The target is a molecular chaperone from Bacilli, or possibly one domain of it.

Target sequence: MKINITKLGLRKKSAEVKTTVGVVEKAQNLQIQLLKSDAVDFTNDDPLAVLETQKKMVQGLLQFMIDIFKLSDKEVEKIKSTLDFTDFQNFMAYVLFRFQGMSDEDWETVTKQQTEESADPKESN

Starting binder sequence: MTAKEKIEKVIKAFDRLIRNMKKVFRAKGKPLDSPTAKFFLKVLEIFRKWGLVQVFVERAERKLKNGGGDEDEDN

Folding the sequences together gives this model.
Amino acid sequence: MKINITKLGLRKKSAEVKTTVGVVEKAQNLQIQLLKSDAVDFTNDDPLAVLETQKKMVQGLLQFMIDIFKLSDKEVEKIKSTLDFTDFQNFMAYVLFRFQGMSDEDWETVTKQQTEESADPKESN
Amino acid sequence: MTAKEKIEKVIKAFDRLIRNMKKVFRAKGKPLDSPTAKFFLKVLEIFRKWGLVQVFVERAERKLKNGGGDEDEDN
Repeated sequence: MKINITKLGLRKKSAEVKTTVGVVEKAQNLQIQLLKSDAVDFTNDDPLAVLETQKKMVQGLLQFMIDIFKLSDKEVEKIKSTLDFTDFQNFMAYVLFRFQGMSDEDWETVTKQQTEESADPKESN
Repeated sequence: MTAKEKIEKVIKAFDRLIRNMKKVFRAKGKPLDSPTAKFFLKVLEIFRKWGLVQVFVERAERKLKNGGGDEDEDN
């Protein structure tokens, strides 16, 4: 499976991912971690527990990318220093979408409609 | 950008993704209550939640850097 990684801002623009037993296991572990993170109620739970859960979730997403894209420490540091949180989440949504067996064309359909709707607002401080 | 504006942006972006994703599943003949559709729609909801939490974290960090006395919320 060939995944477009252009949005990571690295030299490589795509990654070939073989769906080996090991890759499937890593994807399943991430899915379980994501579902577990949904049990946290940030309005009622201890703020430290909320932050620890968010931190673990982000670390899990990063580790998944490192493992499946075979990222170096330098590439990881570049991603951490250049990708904002929303862009990071959008990229991870794309990766997980592809792991469900969906195509790049399917993703383009999803994001094309979003682009057409997002002519506004301006981001200003 | 105010915390309120950032919250609205996160909600709007993910709700659009969820809406458009439902259209893609329907176009491919996948029921929205199928395991595949339910799982991925749930993932988008989880990402929306943690996007909102991140807005609050960034606001708290900004207040600490500004000496904790700035009021950057007008409404």

All structures and binding changes described here are computed predictions, not experimental observations.

## Candidate 1: I46H

In the starting binder, our first parent sequence, I46 on helix 2 rests against target L34, L35 and D38. Histidine here is predicted to be very harmful. It hydrogen-bonds to target S37 and the L34 backbone but leaves L35, so the polar bonds probably fail to repay the lost hydrophobic fit.

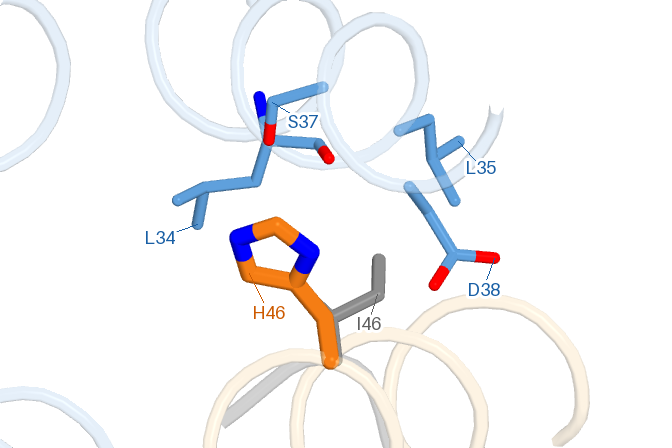
I46H, with the old side chain in gray, the new one in orange, and target L34, L35, S37 and D38 in blue. These views use one predicted model apiece and draw its polar contacts as dashes; the text follows the consensus of the predictions, so the two can differ.

## Candidate 2: W50N/Q54M

On helix 2, W50 hydrogen-bonds to target S37 and spans V40, V50, T53, Q54 and M57. Binder Q54 hydrogen-bonds to the target's own Q54 and touches its F85. The pair is predicted to destabilize the complex. N50 keeps target Q54 and M57 and finds F85 and Q89, while M54 offers packing without the hydrogen bond. Losing the broad indole surface plausibly contributes.

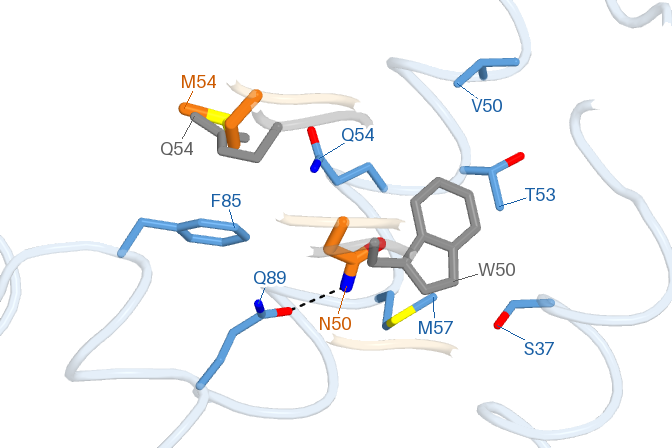
W50N/Q54M among target S37, V50, T53, Q54, M57, F85 and Q89.

## Candidate 3: M1L/F47R

Binder M1, in the terminal loop, has no lasting target contact. F47 on helix 2 nestles among target L34, L61, Q89, M92 and A93. Strong destabilization is predicted. The binder cannot be placed reliably, so contacts offer no explanation, though a long cation may suit this largely nonpolar pocket poorly.

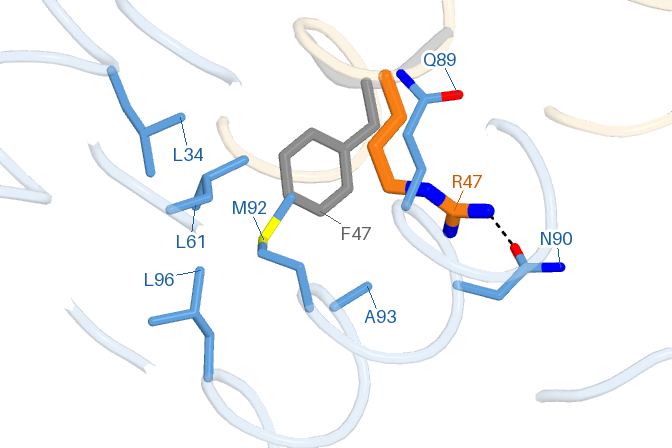
F47R with target L34, L61, Q89, M92 and A93.

## Candidate 4: L17M

L17 on helix 1 touches target V110. Methionine is predicted to be very helpful, and this becomes the parent sequence. M17 keeps target V110 and also reaches N90, while nearby binder N20 gains a hydrogen bond to the target T109 backbone. The longer, unbranched chain probably lets helix 1 settle more snugly.

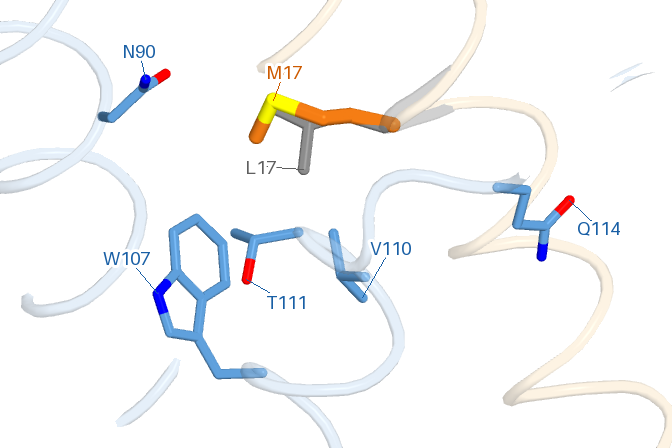
L17M beside target N90, W107, V110, T111 and Q114.

## Candidate 5: L44P/F47Y

L44 on helix 2 leans on target F97, and binder F47 occupies its pocket. Together the mutations are predicted to be very harmful. P44 has no steady partner, and Y47 loses target L61 and M92. Proline may distort the helix, and the added hydroxyl may hinder the ring's fit.

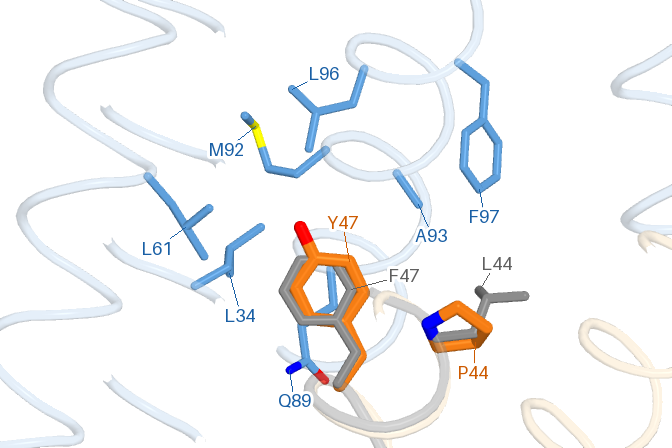
L44P/F47Y with target L34, L61, Q89, M92, A93 and F97.

## Candidate 6: V24N/F47D

V24 on helix 1 contacts target D106 and T109, while binder F47 reaches as far as target L61 and M92. This pair is predicted to be harmless but no real gain, so the parent sequence stays. N24 keeps target T109, D47 keeps only target Q89, and binder V43 picks up target L34. The contacts do not readily explain this tolerance, but the ring appears dispensable in this combination.

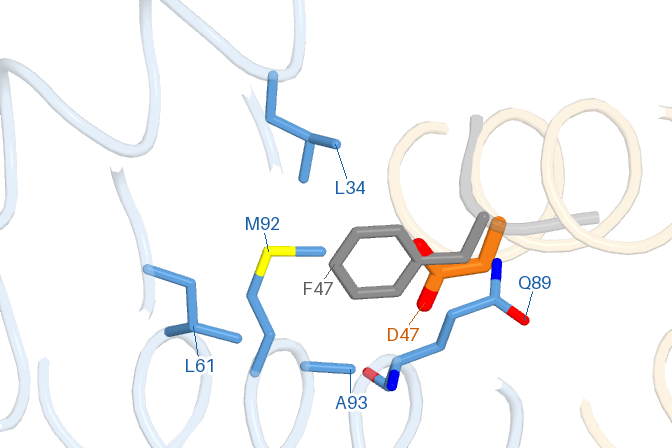
F47D facing target L34, L61, Q89, M92 and A93.

## Candidate 7: F14Q/Q54D

F14 on helix 1 lies against target Q89, and binder Q54 meets target Q54 and F85. The mutations are predicted to destabilize the complex greatly. Q14 only grazes target N90, and D54 makes no lasting contact. Both helices lose a foothold, and either loss could be responsible.

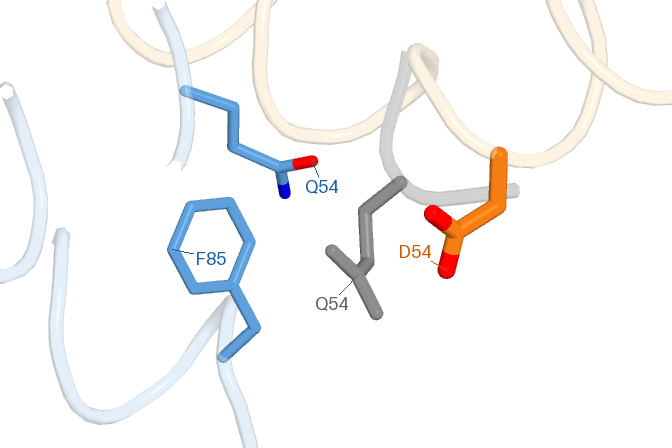
Binder Q54D near target Q54 and F85.

## Candidate 8: M17L/G51E

Binder M17 bridges target N90 and V110, while G51 on helix 2 just brushes target F85 and Q89. The predicted harm is large. E51 hydrogen-bonds to target T86 and Q89, but L17 retains only target V110. Given candidate 4, the return to leucine could explain much of this, leaving the glutamate's effect uncertain.

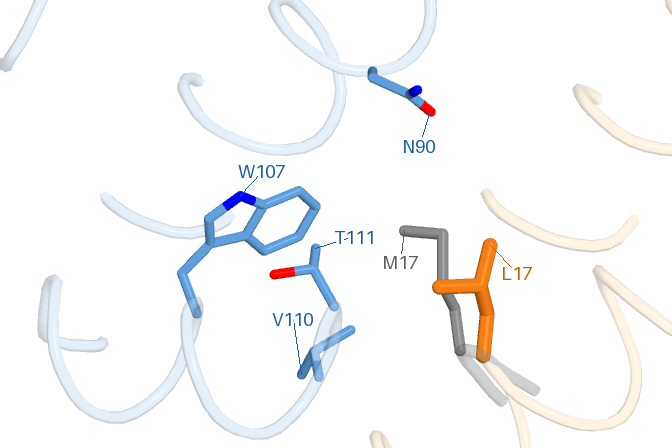
M17L with target N90, W107, V110 and T111.

## Candidate 9: V24Y

Binder V24 sits against target D106 and T109. Tyrosine is predicted to be harmful. It touches target M102 and V110 and hydrogen-bonds to D106, yet binder M17 loses target V110 and binder N20 loses its bond to target T109. The bulky ring seems to gain contacts at its neighbours' expense.

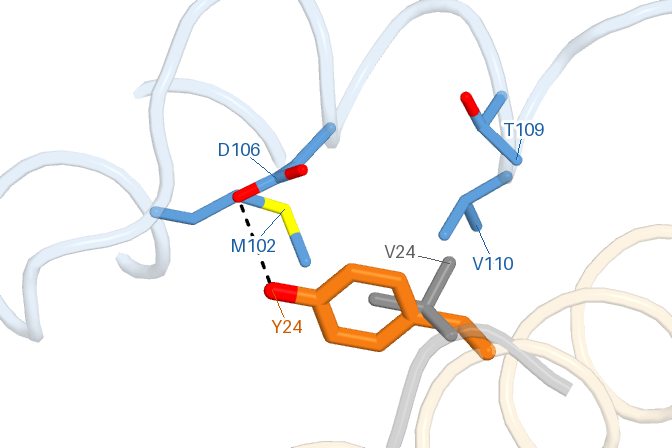
V24Y against target M102, D106, T109 and V110.

## Candidate 10: L44F/F47M

Binder L44 touches target F97, and binder F47 fills the pocket around target L34 and M92. The complex is predicted to be much less stable with this pair. F44 turns to target W107 and V110, while M47 contacts only target Q89, N90 and A93. Binder F14, M17 and M21 all lose contacts, suggesting that the larger residue at 44 may crowd helix 1.

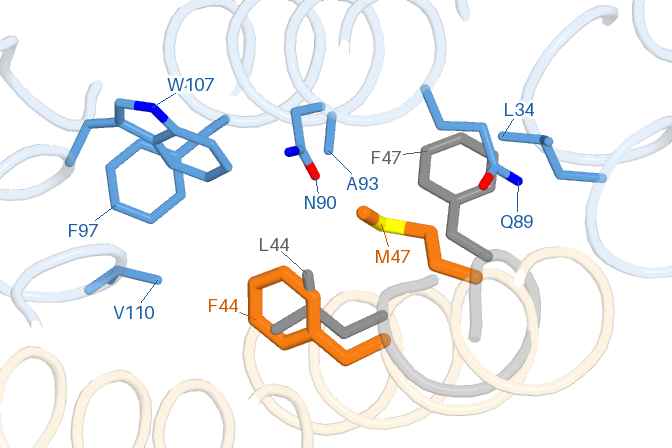
L44F/F47M among target L34, Q89, A93, F97, W107 and V110.

## Candidate 11: K49G/Q54R

K49 on helix 2 forms a salt bridge with target D38, hydrogen-bonds to the D38 and V40 backbone, and touches F42. Binder Q54 bonds to target Q54. Replacing both is predicted to be harmful. G49 loses the lysine's whole network, R54 keeps only target F85, and binder W50 lets go of target S37. The missing polar anchors are a likely cause, and glycine may also loosen the helix.

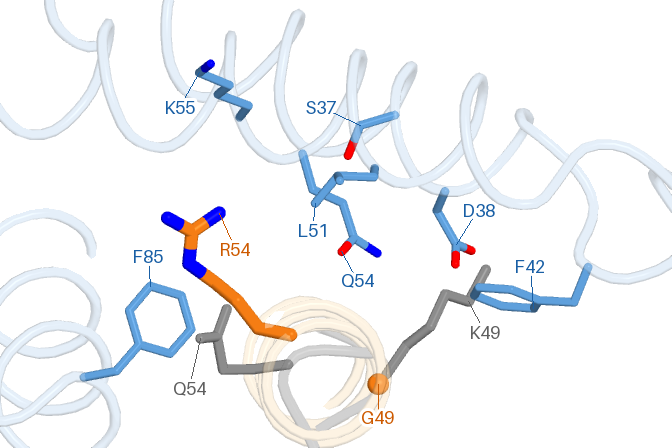
K49G/Q54R with target S37, D38, F42, Q54 and F85.

## Candidate 12: N20H/Q54I

N20 on helix 1 hydrogen-bonds to the target backbone at T109, V110 and K112, and binder Q54 pairs with target Q54. These mutations are predicted to be strongly destabilizing. H20 gains target Q114 but drops the K112 bond, while I54 retains only target F85. Each original amide probably supplies hydrogen bonding that its replacement cannot match.

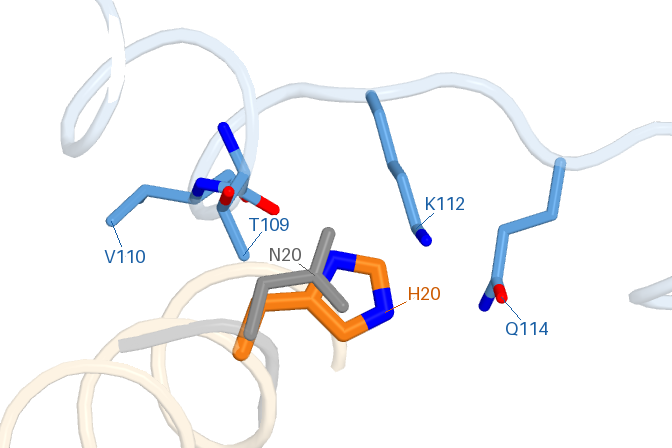
N20H beside target T109, V110, K112 and Q114.

## Candidate 13: I46V/G51K

Binder I46 covers target L34, L35 and D38, and binder G51 skims target F85 and Q89. The combination is predicted to be very harmful. V46 loses target L35, K51 hydrogen-bonds to target T86, and the binder shifts, taking its M17 off target N90 and V110. Either the shorter branch or the bulk added at 51 could drive that movement.

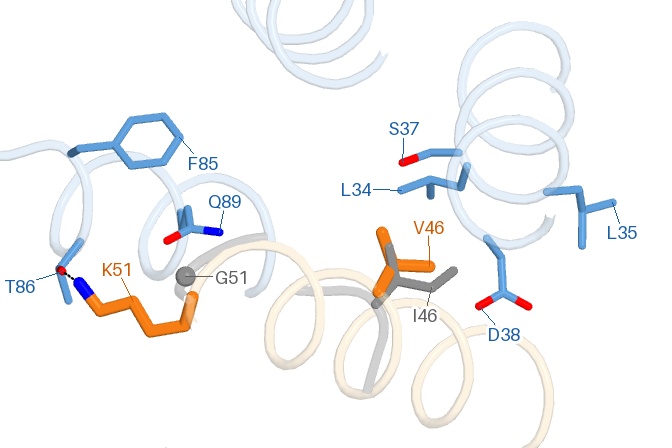
I46V/G51K with target L34, L35, D38, F85, T86 and Q89.

## Candidate 14: M21K/K28R

On helix 1, M21 lies among target F97, M102 and V110, and binder K28 forms a salt bridge with target D106. A large loss of stability is predicted for the complex. R28 preserves the bridge, whereas K21 scarcely reaches target V110. Placing a charge in that hydrophobic patch is the likelier problem.

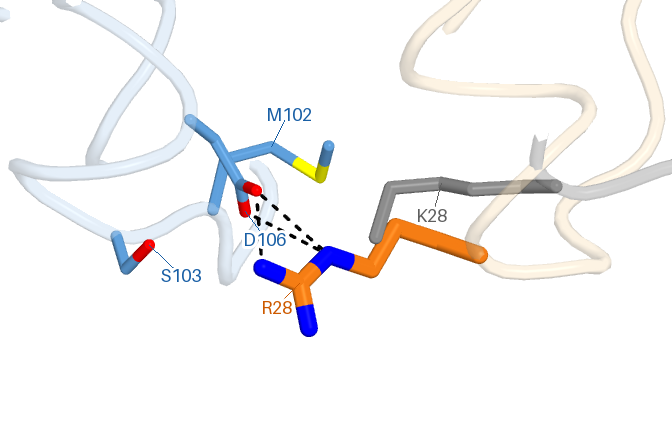
K28R near target M102, S103 and D106.

## Candidate 15: L52I/F56L

Neither L52 nor F56, both on binder helix 2, contacts the target consistently. The pair is predicted to stabilize the complex and joins L17M in the parent sequence. I52 now rests on target F42, which L56 also touches lightly. Better coverage of that aromatic ring may explain the gain, though neither mutation is tested alone.

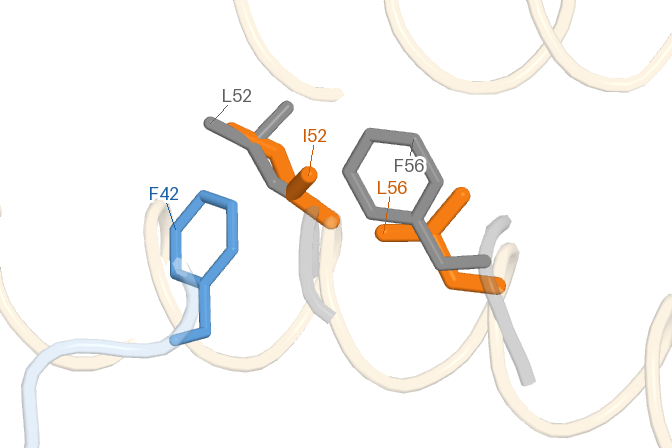
L52I/F56L beside target F42.

## Candidate 16: M21E

Binder M21 still contacts target F97, M102 and V110. Glutamate is predicted to destabilize the complex. E21 holds only target V110, and binder F40 and V43 also lose contacts nearby. Taken with candidate 14, this suggests that the patch prefers a nonpolar side chain to a charge of either sign.

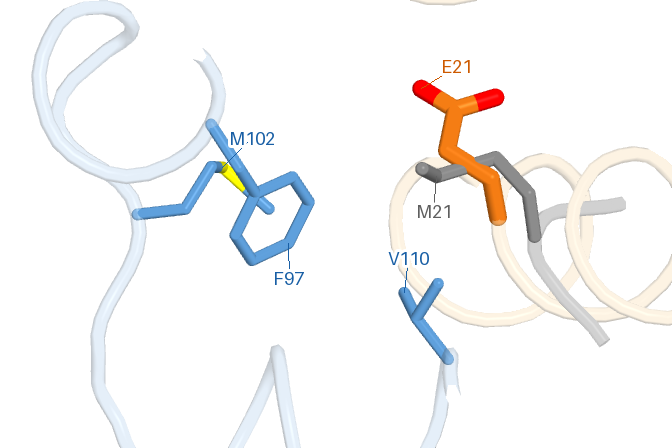
M21E facing target F97, M102 and V110.

## Candidate 17: K12R/F40L

K12 on helix 1 has no regular target partner, while F40 on helix 2 touches target F97, Q100 and M102. These mutations are predicted to be helpful, and both enter the parent sequence. R12 reaches target D120, and L40 keeps target F97 and Q100, while binder F25 and K28 take over target M102. The benefit could come from the arginine's reach, the repacking, or both.

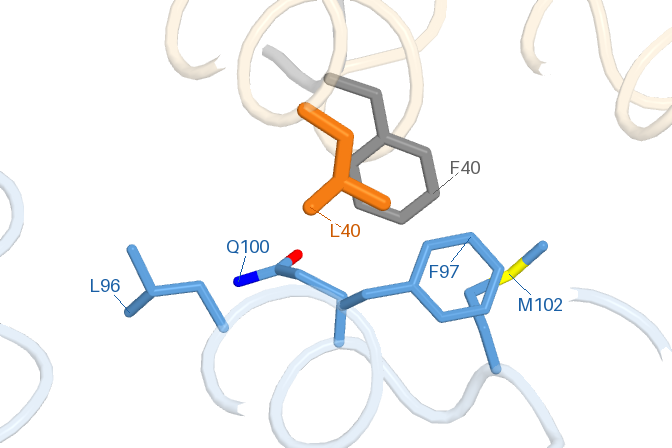
F40L with target L96, F97, Q100 and M102.

## Candidate 18: N20S/L44K

Binder N20 bonds to the target backbone at T109, V110 and K112, while binder L44 now only grazes target A93. This pair is predicted to be very harmful. S20 trades those bonds for one to the target Q114 backbone, and K44 lies against target A93. Serine is probably too short to keep the network, and lysine brings charge to a nonpolar surface.

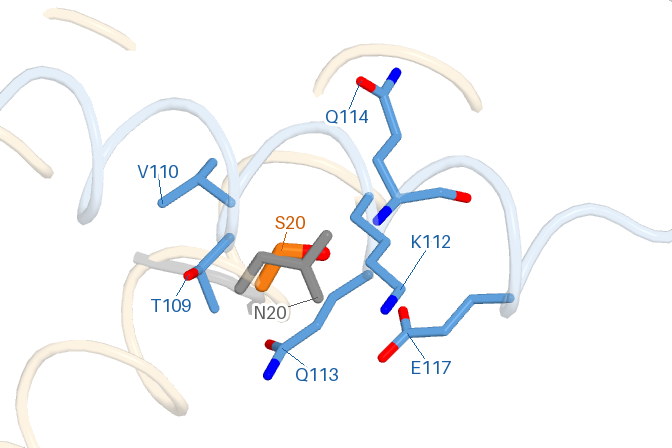
N20S among target T109, V110, K112, Q113 and Q114.

## What this target wants from a binder

The best design is candidate 17, carrying K12R/L17M/F40L/L52I/F56L, and it is predicted to form a much more stable complex than the starting binder.

Final sequence: MTAKEKIEKVIRAFDRMIRNMKKVFRAKGKPLDSPTAKFLLKVLEIFRKWGIVQVLVERAERKLKNGGGDEDEDN

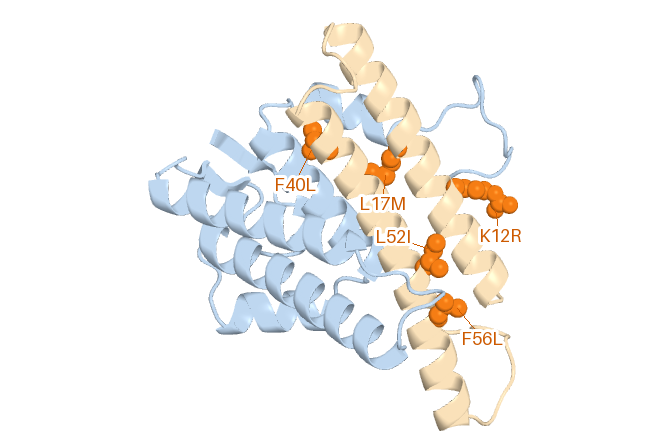
The final complex, with the target in pale blue, the binder in pale orange, and side chains that differ from the start as orange spheres.

On binder helix 1, the predictions favor flexible nonpolar side chains near target V110. Methionine at 17 is the clearest individual gain, and methionine at 21 is preferred to a charged residue. They also favor asparagine at 20 to bond with the target backbone, and a compact residue at 24. The best design keeps F14 against target Q89 and a positive charge at 28 opposite target D106.

On binder helix 2, they favor isoleucine at 46 against target L34 and L35, lysine at 49 for target D38, tryptophan's broad surface at 50, and glutamine at 54. Aliphatic residues at 52 and 56 near target F42 help as a pair, as does binder L40 with R12. Apart from position 46, these preferences rest on paired mutations. Binder F47 fills a large pocket, but aspartate is tolerated there alongside V24N, so the ring cannot be called essential.

The predictions argue against charge at binder position 21, a bulky ring at 24 and histidine at 46. Less certainly, they disfavor proline, phenylalanine or lysine at 44 and long charged residues at 51. Across these candidates, a new hydrogen bond seldom makes up for disturbing the packing around it.